# Nanobody substitutions against a co-chaperone DjlA N-terminal domain-containing protein

Target, the co-chaperone DjlA N-terminal domain-containing protein from Methyloceanibacter: MKASKEEVAGSMGTDADWVLKAMVAVAASDGHLDSREVGLIQQVYEDRTGRKLTADEVARAVDANARGDVLAQFGAASKTLDMETKEEMVRAAYLVLLADDRIAGEERKKLKDISGALQIPEIHFGAILEDLALWLAKIKG

Starting nanobody, numbered sequentially rather than by an antibody scheme: QLQLVESGGGLVQAGGSMRLSCAASRNAVGSLVGWHRQAPGKQRELVAKIFLNFIDYADSVKGRFTISRDNTKNTVYLQMNSLKVEDTAVYYCAAATNPGDYSYWGQGTQVTVSS

Every structure and change in binding below was computed, not measured.

## 1. Leu52Asn

In silico, Leu52Asn in CDR2 sharply lowered affinity for the target. The leucine had rested against target Leu98 and Ala99, and the mutant could not be placed reliably. A polar amide was probably a poor partner for that hydrophobic patch. The starting design remained the parent.

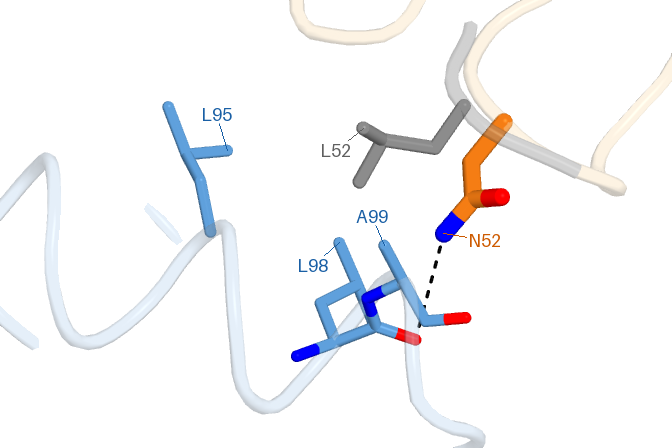
Leu52Asn beside target Leu95, Leu98 and Ala99, with the old side chain gray, the new one orange and target residues blue. Here and below, any dashes link polar atoms that lie close in one sampled model; only those that persist from model to model count as bonds in the text.

## 2. Asn27Lys

With Asn27Lys in place, the binder appeared to underperform the parent in the predictions. In CDR1, Asn27 had lain against target Gln43 and Glu46, its backbone hydrogen-bonded to the latter. Lysine might seem a natural partner for a glutamate, but no dependable pose emerged, and it was dropped.

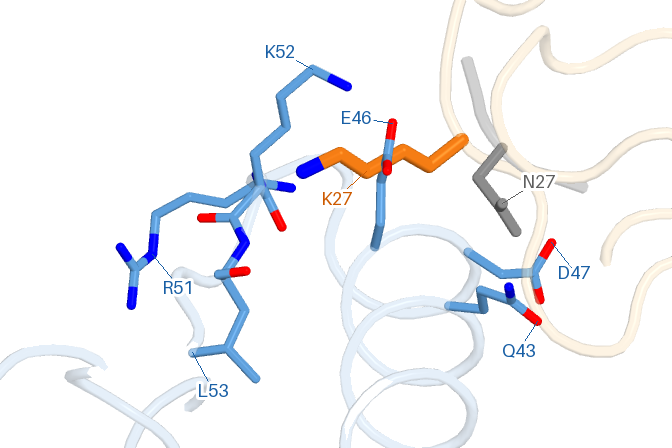
Asn27Lys overlaid on the parent's pose, near target Gln43, Glu46, Asp47, Arg51 and Lys52.

## 3. Pro99Arg

The predicted effect of Pro99Arg was weaker binding, so proline stayed. Its ring in CDR3 had contacted target Asp131 and Trp135, while the mutant's placement was uncertain. Proline both stiffens a loop and sits well against aromatic rings, and a flexible arginine may have sacrificed that fit.

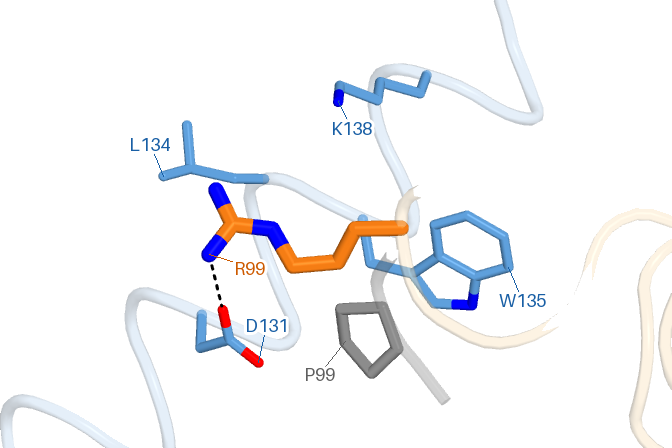
Pro99Arg with target Asp131, Leu134, Trp135 and Lys138.

## 4. Asn27Arg

For Asn27Arg, modelled binding deteriorated relative to the parent. As with lysine, no trustworthy arrangement replaced the asparagine's contacts with target Gln43 and Glu46. The two results suggested that long, positive side chains suited this position poorly, and asparagine was retained.

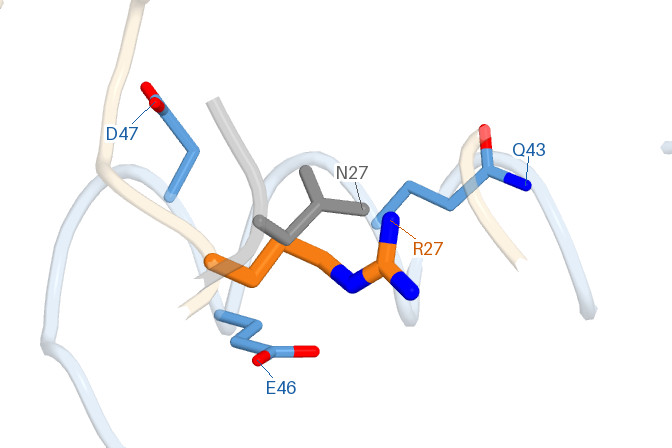
Asn27Arg superimposed on the parent's pose, beside target Gln43, Glu46 and Asp47.

## 5. Ala28Val

In silico, Ala28Val raised affinity, and this mutant became the parent. Both alanine and valine at this CDR1 position only grazed target Asp47, so the contacts did not explain the gain. One possibility was that the branched side chain steadied the loop.

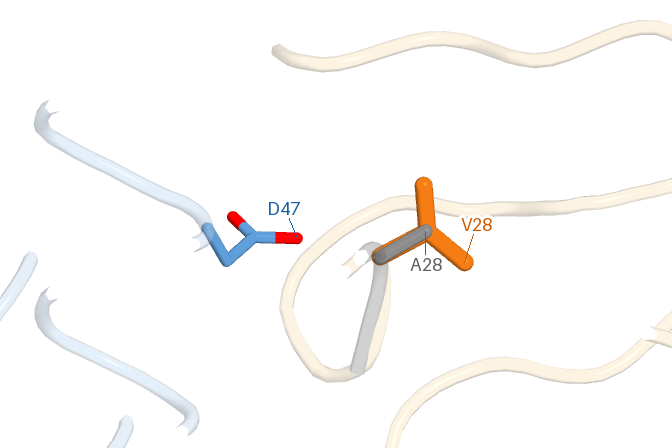
Ala28Val next to target Asp47.

## 6. Asn98Ser

With Asn98Ser in CDR3, the binder appeared to match the parent in predicted affinity. The asparagine's hydrogen bond to target Arg48 disappeared, and serine merely brushed target Trp135. That bond therefore seemed to contribute little. The substitution was not carried forward.

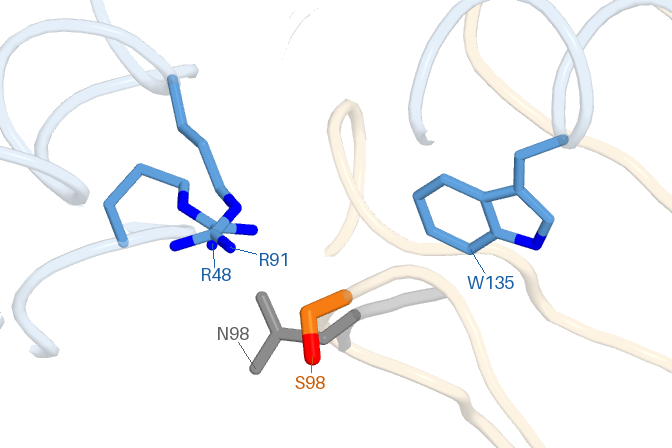
Asn98Ser among target Arg48, Arg91 and Trp135.

## 7. Arg26Glu

The expected effect of Arg26Glu was much weaker binding, and it was set aside. Arg26 in CDR1 had hydrogen-bonded to the backbone of target Asp47; the mutant had no convincing pose. Glutamate cannot donate that bond, and its charge may have been repelled by target Glu46 and Asp47.

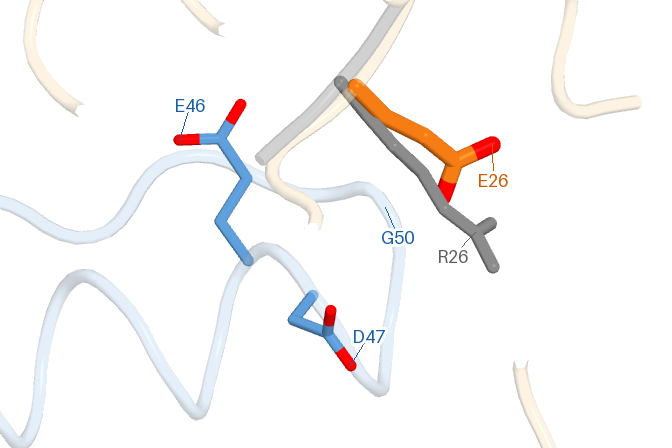
Arg26Glu laid onto the parent's pose, with target Glu46, Asp47 and Gly50.

## 8. Lys49Trp

For Lys49Trp, computed binding was essentially unchanged, and the parent stood. Lys49 in CDR2 had touched target Ile139 and hydrogen-bonded to the backbone of target Lys138. Tryptophan bonded to the Ile139 backbone instead and lay against target Ile139 and Lys140.

Meanwhile, binder Asn27 lost its backbone hydrogen bond to target Glu46, and binder Leu52 lost contact with target Leu95. The gains and losses may have cancelled.

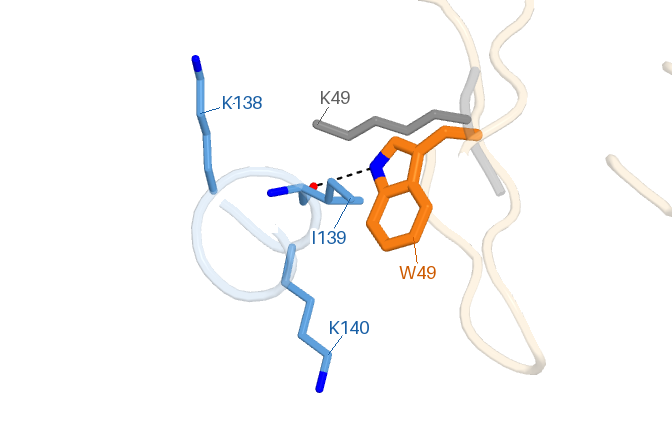
Lys49Trp alongside target Lys138, Ile139 and Lys140.

## 9. Asn98Met

In silico, Asn98Met increased affinity, and it joined Ala28Val in the parent. Methionine gave up the hydrogen bond to target Arg48 and settled against target Arg91. Serine had shed the same bond without benefit, so the new packing probably supplied the gain. Although arginine is charged, its stem offers nonpolar surface that a long, flexible side chain can use.

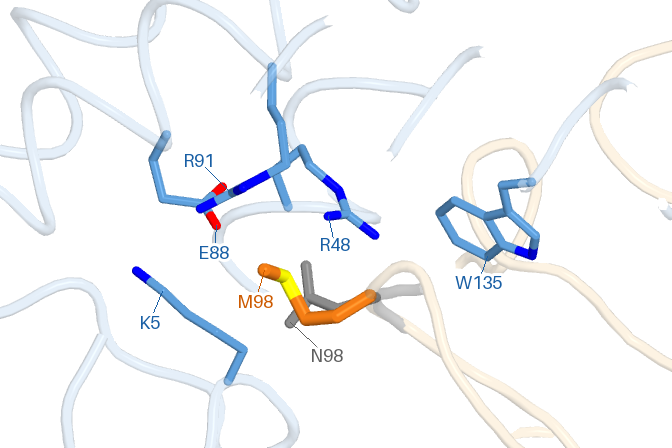
Asn98Met with target Lys5, Arg48, Glu88, Arg91 and Trp135.

## 10. Thr97Arg

With Thr97Arg in CDR3, the binder was predicted to underperform the parent. Arginine preserved the threonine's backbone hydrogen bond to target Arg48, formed a salt bridge with target Asp47 and also bonded to that aspartate's backbone.

However, it brought positive charge close to Arg48. Binder Asn27 also lost its packing on target Gln43 and its bond to target Glu46, while binder Val29 separated from target Val44. These costs apparently outweighed the salt bridge, and threonine stayed.

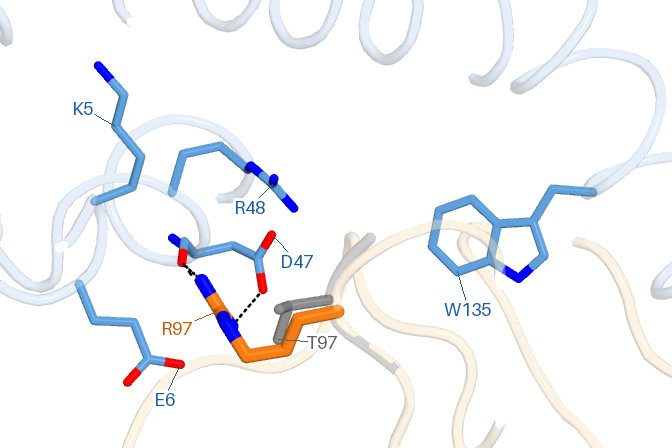
Thr97Arg amid target Lys5, Glu6, Asp47, Arg48 and Trp135.

## 11. Ala96Val

The computed effect of Ala96Val was far weaker binding, so it was discarded. This CDR3 alanine had scarcely reached target Trp135, whereas valine pressed against it. Binder Arg26 gained a salt bridge to target Asp47, and binder Phe54 and Met98 picked up target Leu98 and Leu132, respectively.

In exchange, binder Asn27 lost its hydrogen bond to target Glu46, and binder Leu52 and Pro99 came away from target Leu95 and Asp131. The extra bulk may have disturbed how all three loops sat, though the contacts did not explain so large a drop.

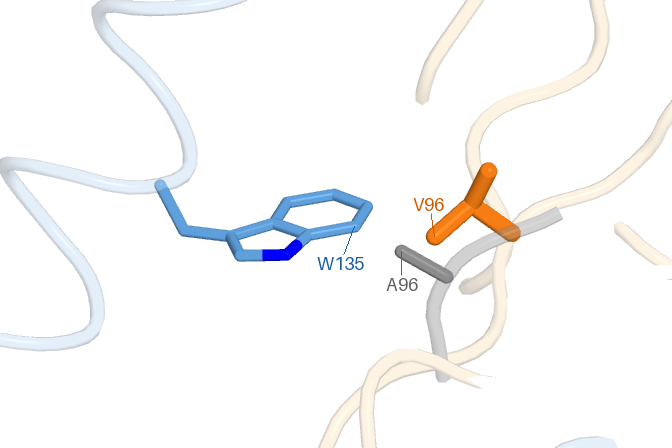
Ala96Val beside target Trp135.

## 12. Ser31Arg

For Ser31Arg, predicted binding deteriorated greatly, leaving the parent as it was. Ser31 in CDR1 had hydrogen-bonded to target Asp47 through both backbone and side chain. The mutant could not be positioned with confidence. Despite its complementary charge, arginine was probably too long for such a close-range arrangement.

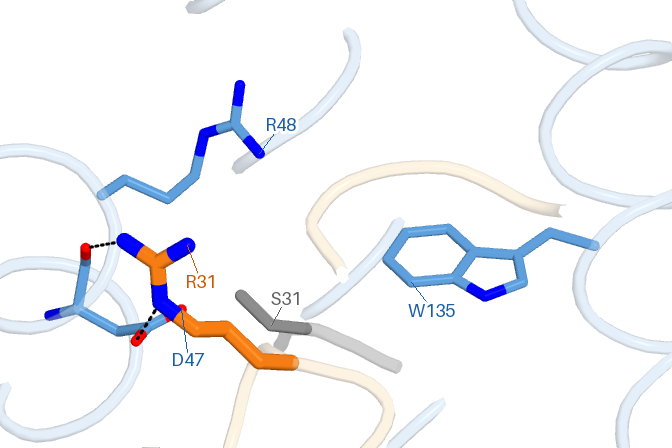
Ser31Arg near target Asp47, Arg48 and Trp135.

## 13. Val28Tyr

In silico, Val28Tyr lowered affinity substantially, so valine was kept. It had made only glancing contact with target Asp47, and the tyrosine mutant yielded no reliable complex. Since valine had beaten alanine, the position seemed to have room for a small branched side chain but not a large ring.

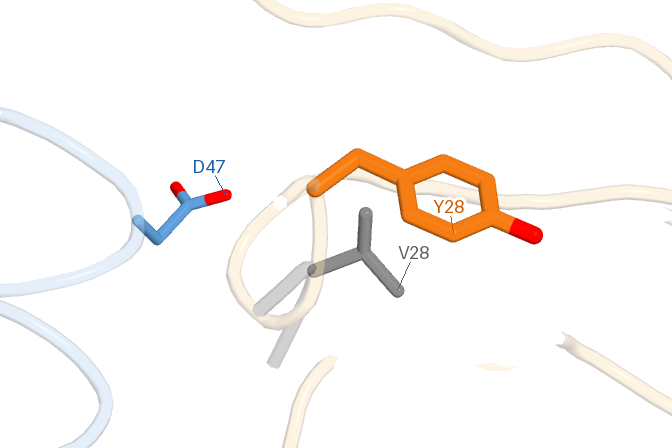
Val28Tyr with target Asp47.

## 14. Leu32Trp

With Leu32Trp in place, the binder fell far short of the parent in modelled affinity. Leu32 in CDR1 had nestled against target Trp135 and Ile139, and the mutant's binding mode was unresolved. Tryptophan is also hydrophobic, so size or shape was the likelier problem. Leucine remained.

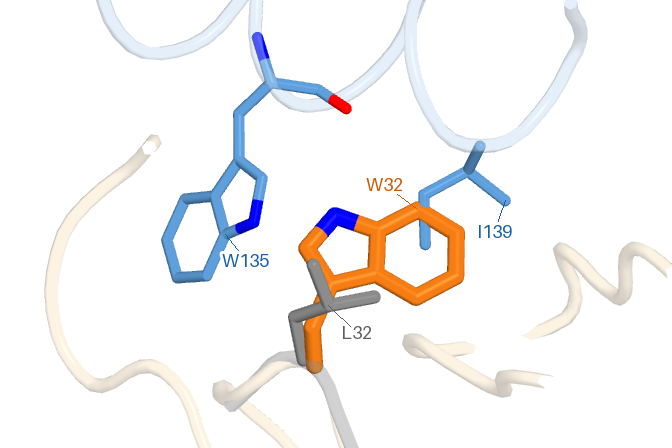
Leu32Trp overlaid on the parent's pose, next to target Trp135 and Ile139.

## 15. Gly30Tyr

The predicted effect of Gly30Tyr was much weaker binding, and it was not adopted. The backbone of this CDR1 glycine had hydrogen-bonded to target Asp47 and Arg48. The pose shifted, with tyrosine lying against target Leu40 and Gln43 and its backbone bonding to the latter.

Binder Arg26 traded its bond to the target Asp47 backbone for a salt bridge with that residue, binder Ser31 bonded to target Gln43, and binder Pro99 reached target Arg91. Binder Asn27 lost its hold on target Glu46. The original close approach probably left no space for a ring.

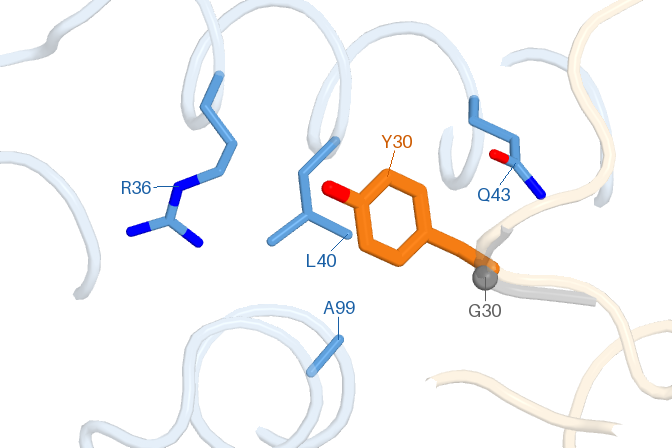
Gly30Tyr with the parent laid onto the mutant's pose, showing target Arg36, Leu40, Gln43 and Ala99.

## 16. Thr97Val

For Thr97Val, predicted binding stayed about level with the parent, which was retained. The hydrogen bond to target Arg48 came from the binder's backbone and survived the swap. Valine resembles threonine in shape, so the hydroxyl appeared dispensable.

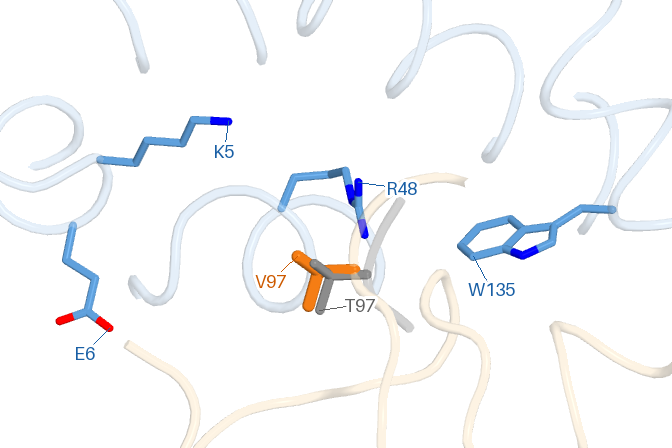
Thr97Val among target Lys5, Glu6, Arg48 and Trp135.

## 17. Val29Phe

In silico, Val29Phe raised affinity by a wide margin and was kept. Val29 in CDR1 had contacted target Gln43 and Val44, with a backbone hydrogen bond to target Asp47. Phenylalanine lacked that bond but extended the packing to target Leu40 and Ala99.

Binder Asn53 also gained a hydrogen bond to the target Ala99 backbone, while binder Asn27 lost its bond to target Glu46. The ring probably covered a hydrophobic patch that valine had only partly reached.

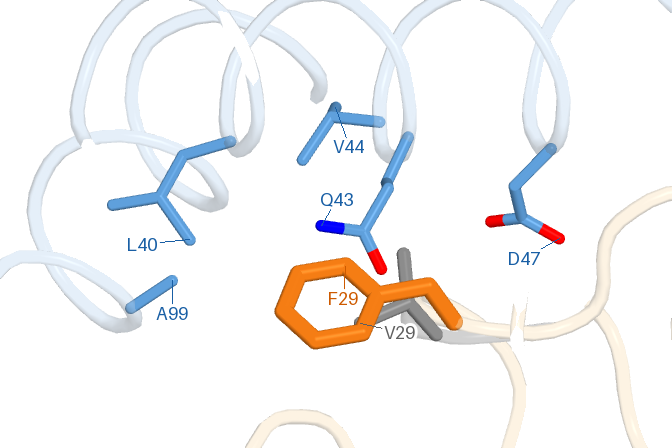
Val29Phe with target Leu40, Gln43, Val44, Asp47 and Ala99.

## The best design and what the target favored

The best design was Ala28Val + Val29Phe + Asn98Met, which had a confidently modelled interface and far better predicted binding than the start.

Its sequence: QLQLVESGGGLVQAGGSMRLSCAASRNVFGSLVGWHRQAPGKQRELVAKIFLNFIDYADSVKGRFTISRDNTKNTVYLQMNSLKVEDTAVYYCAAATMPGDYSYWGQGTQVTVSS

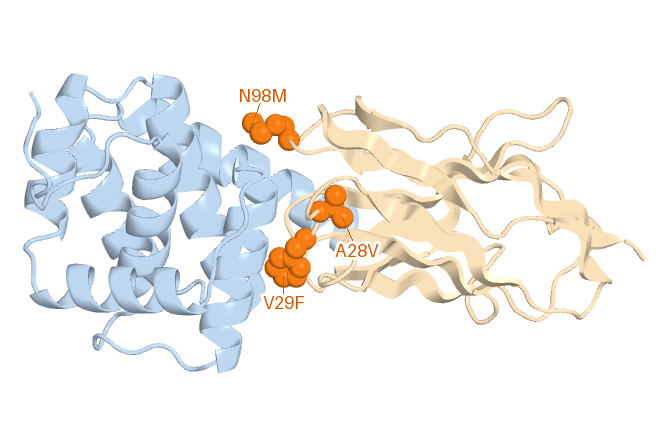
The whole final complex, with the target pale blue, the binder pale orange and side chains that differ from the start as orange spheres.

On this largely helical site, the predictions favored hydrophobic side chains sized to their positions: valine at binder position 28, phenylalanine at 29 for target Leu40 and Val44, and methionine at 98 for target Arg91. They also favored keeping binder Leu52 against target Leu95, Leu98 and Ala99, and binder Leu32 and Pro99 against target Trp135. Binder Phe51 and Phe54 added packing around target Leu136 but were never varied.

The polar contacts centered on target Asp47, where the predictions preferred the binder's hydrogen-bond-donating Arg26 and its small Gly30 and Ser31. Binder position 49 tolerated tryptophan, and 97 tolerated valine, neither with a gain.

In the binder, the predictions disfavored extra bulk at 30, 31, 32 and 96, tyrosine at 28, a polar amide at 52, negative charge at 26, and long cationic side chains at 27, 97 and 99. A nearby acidic target residue was never enough to make an added lysine or arginine pay off.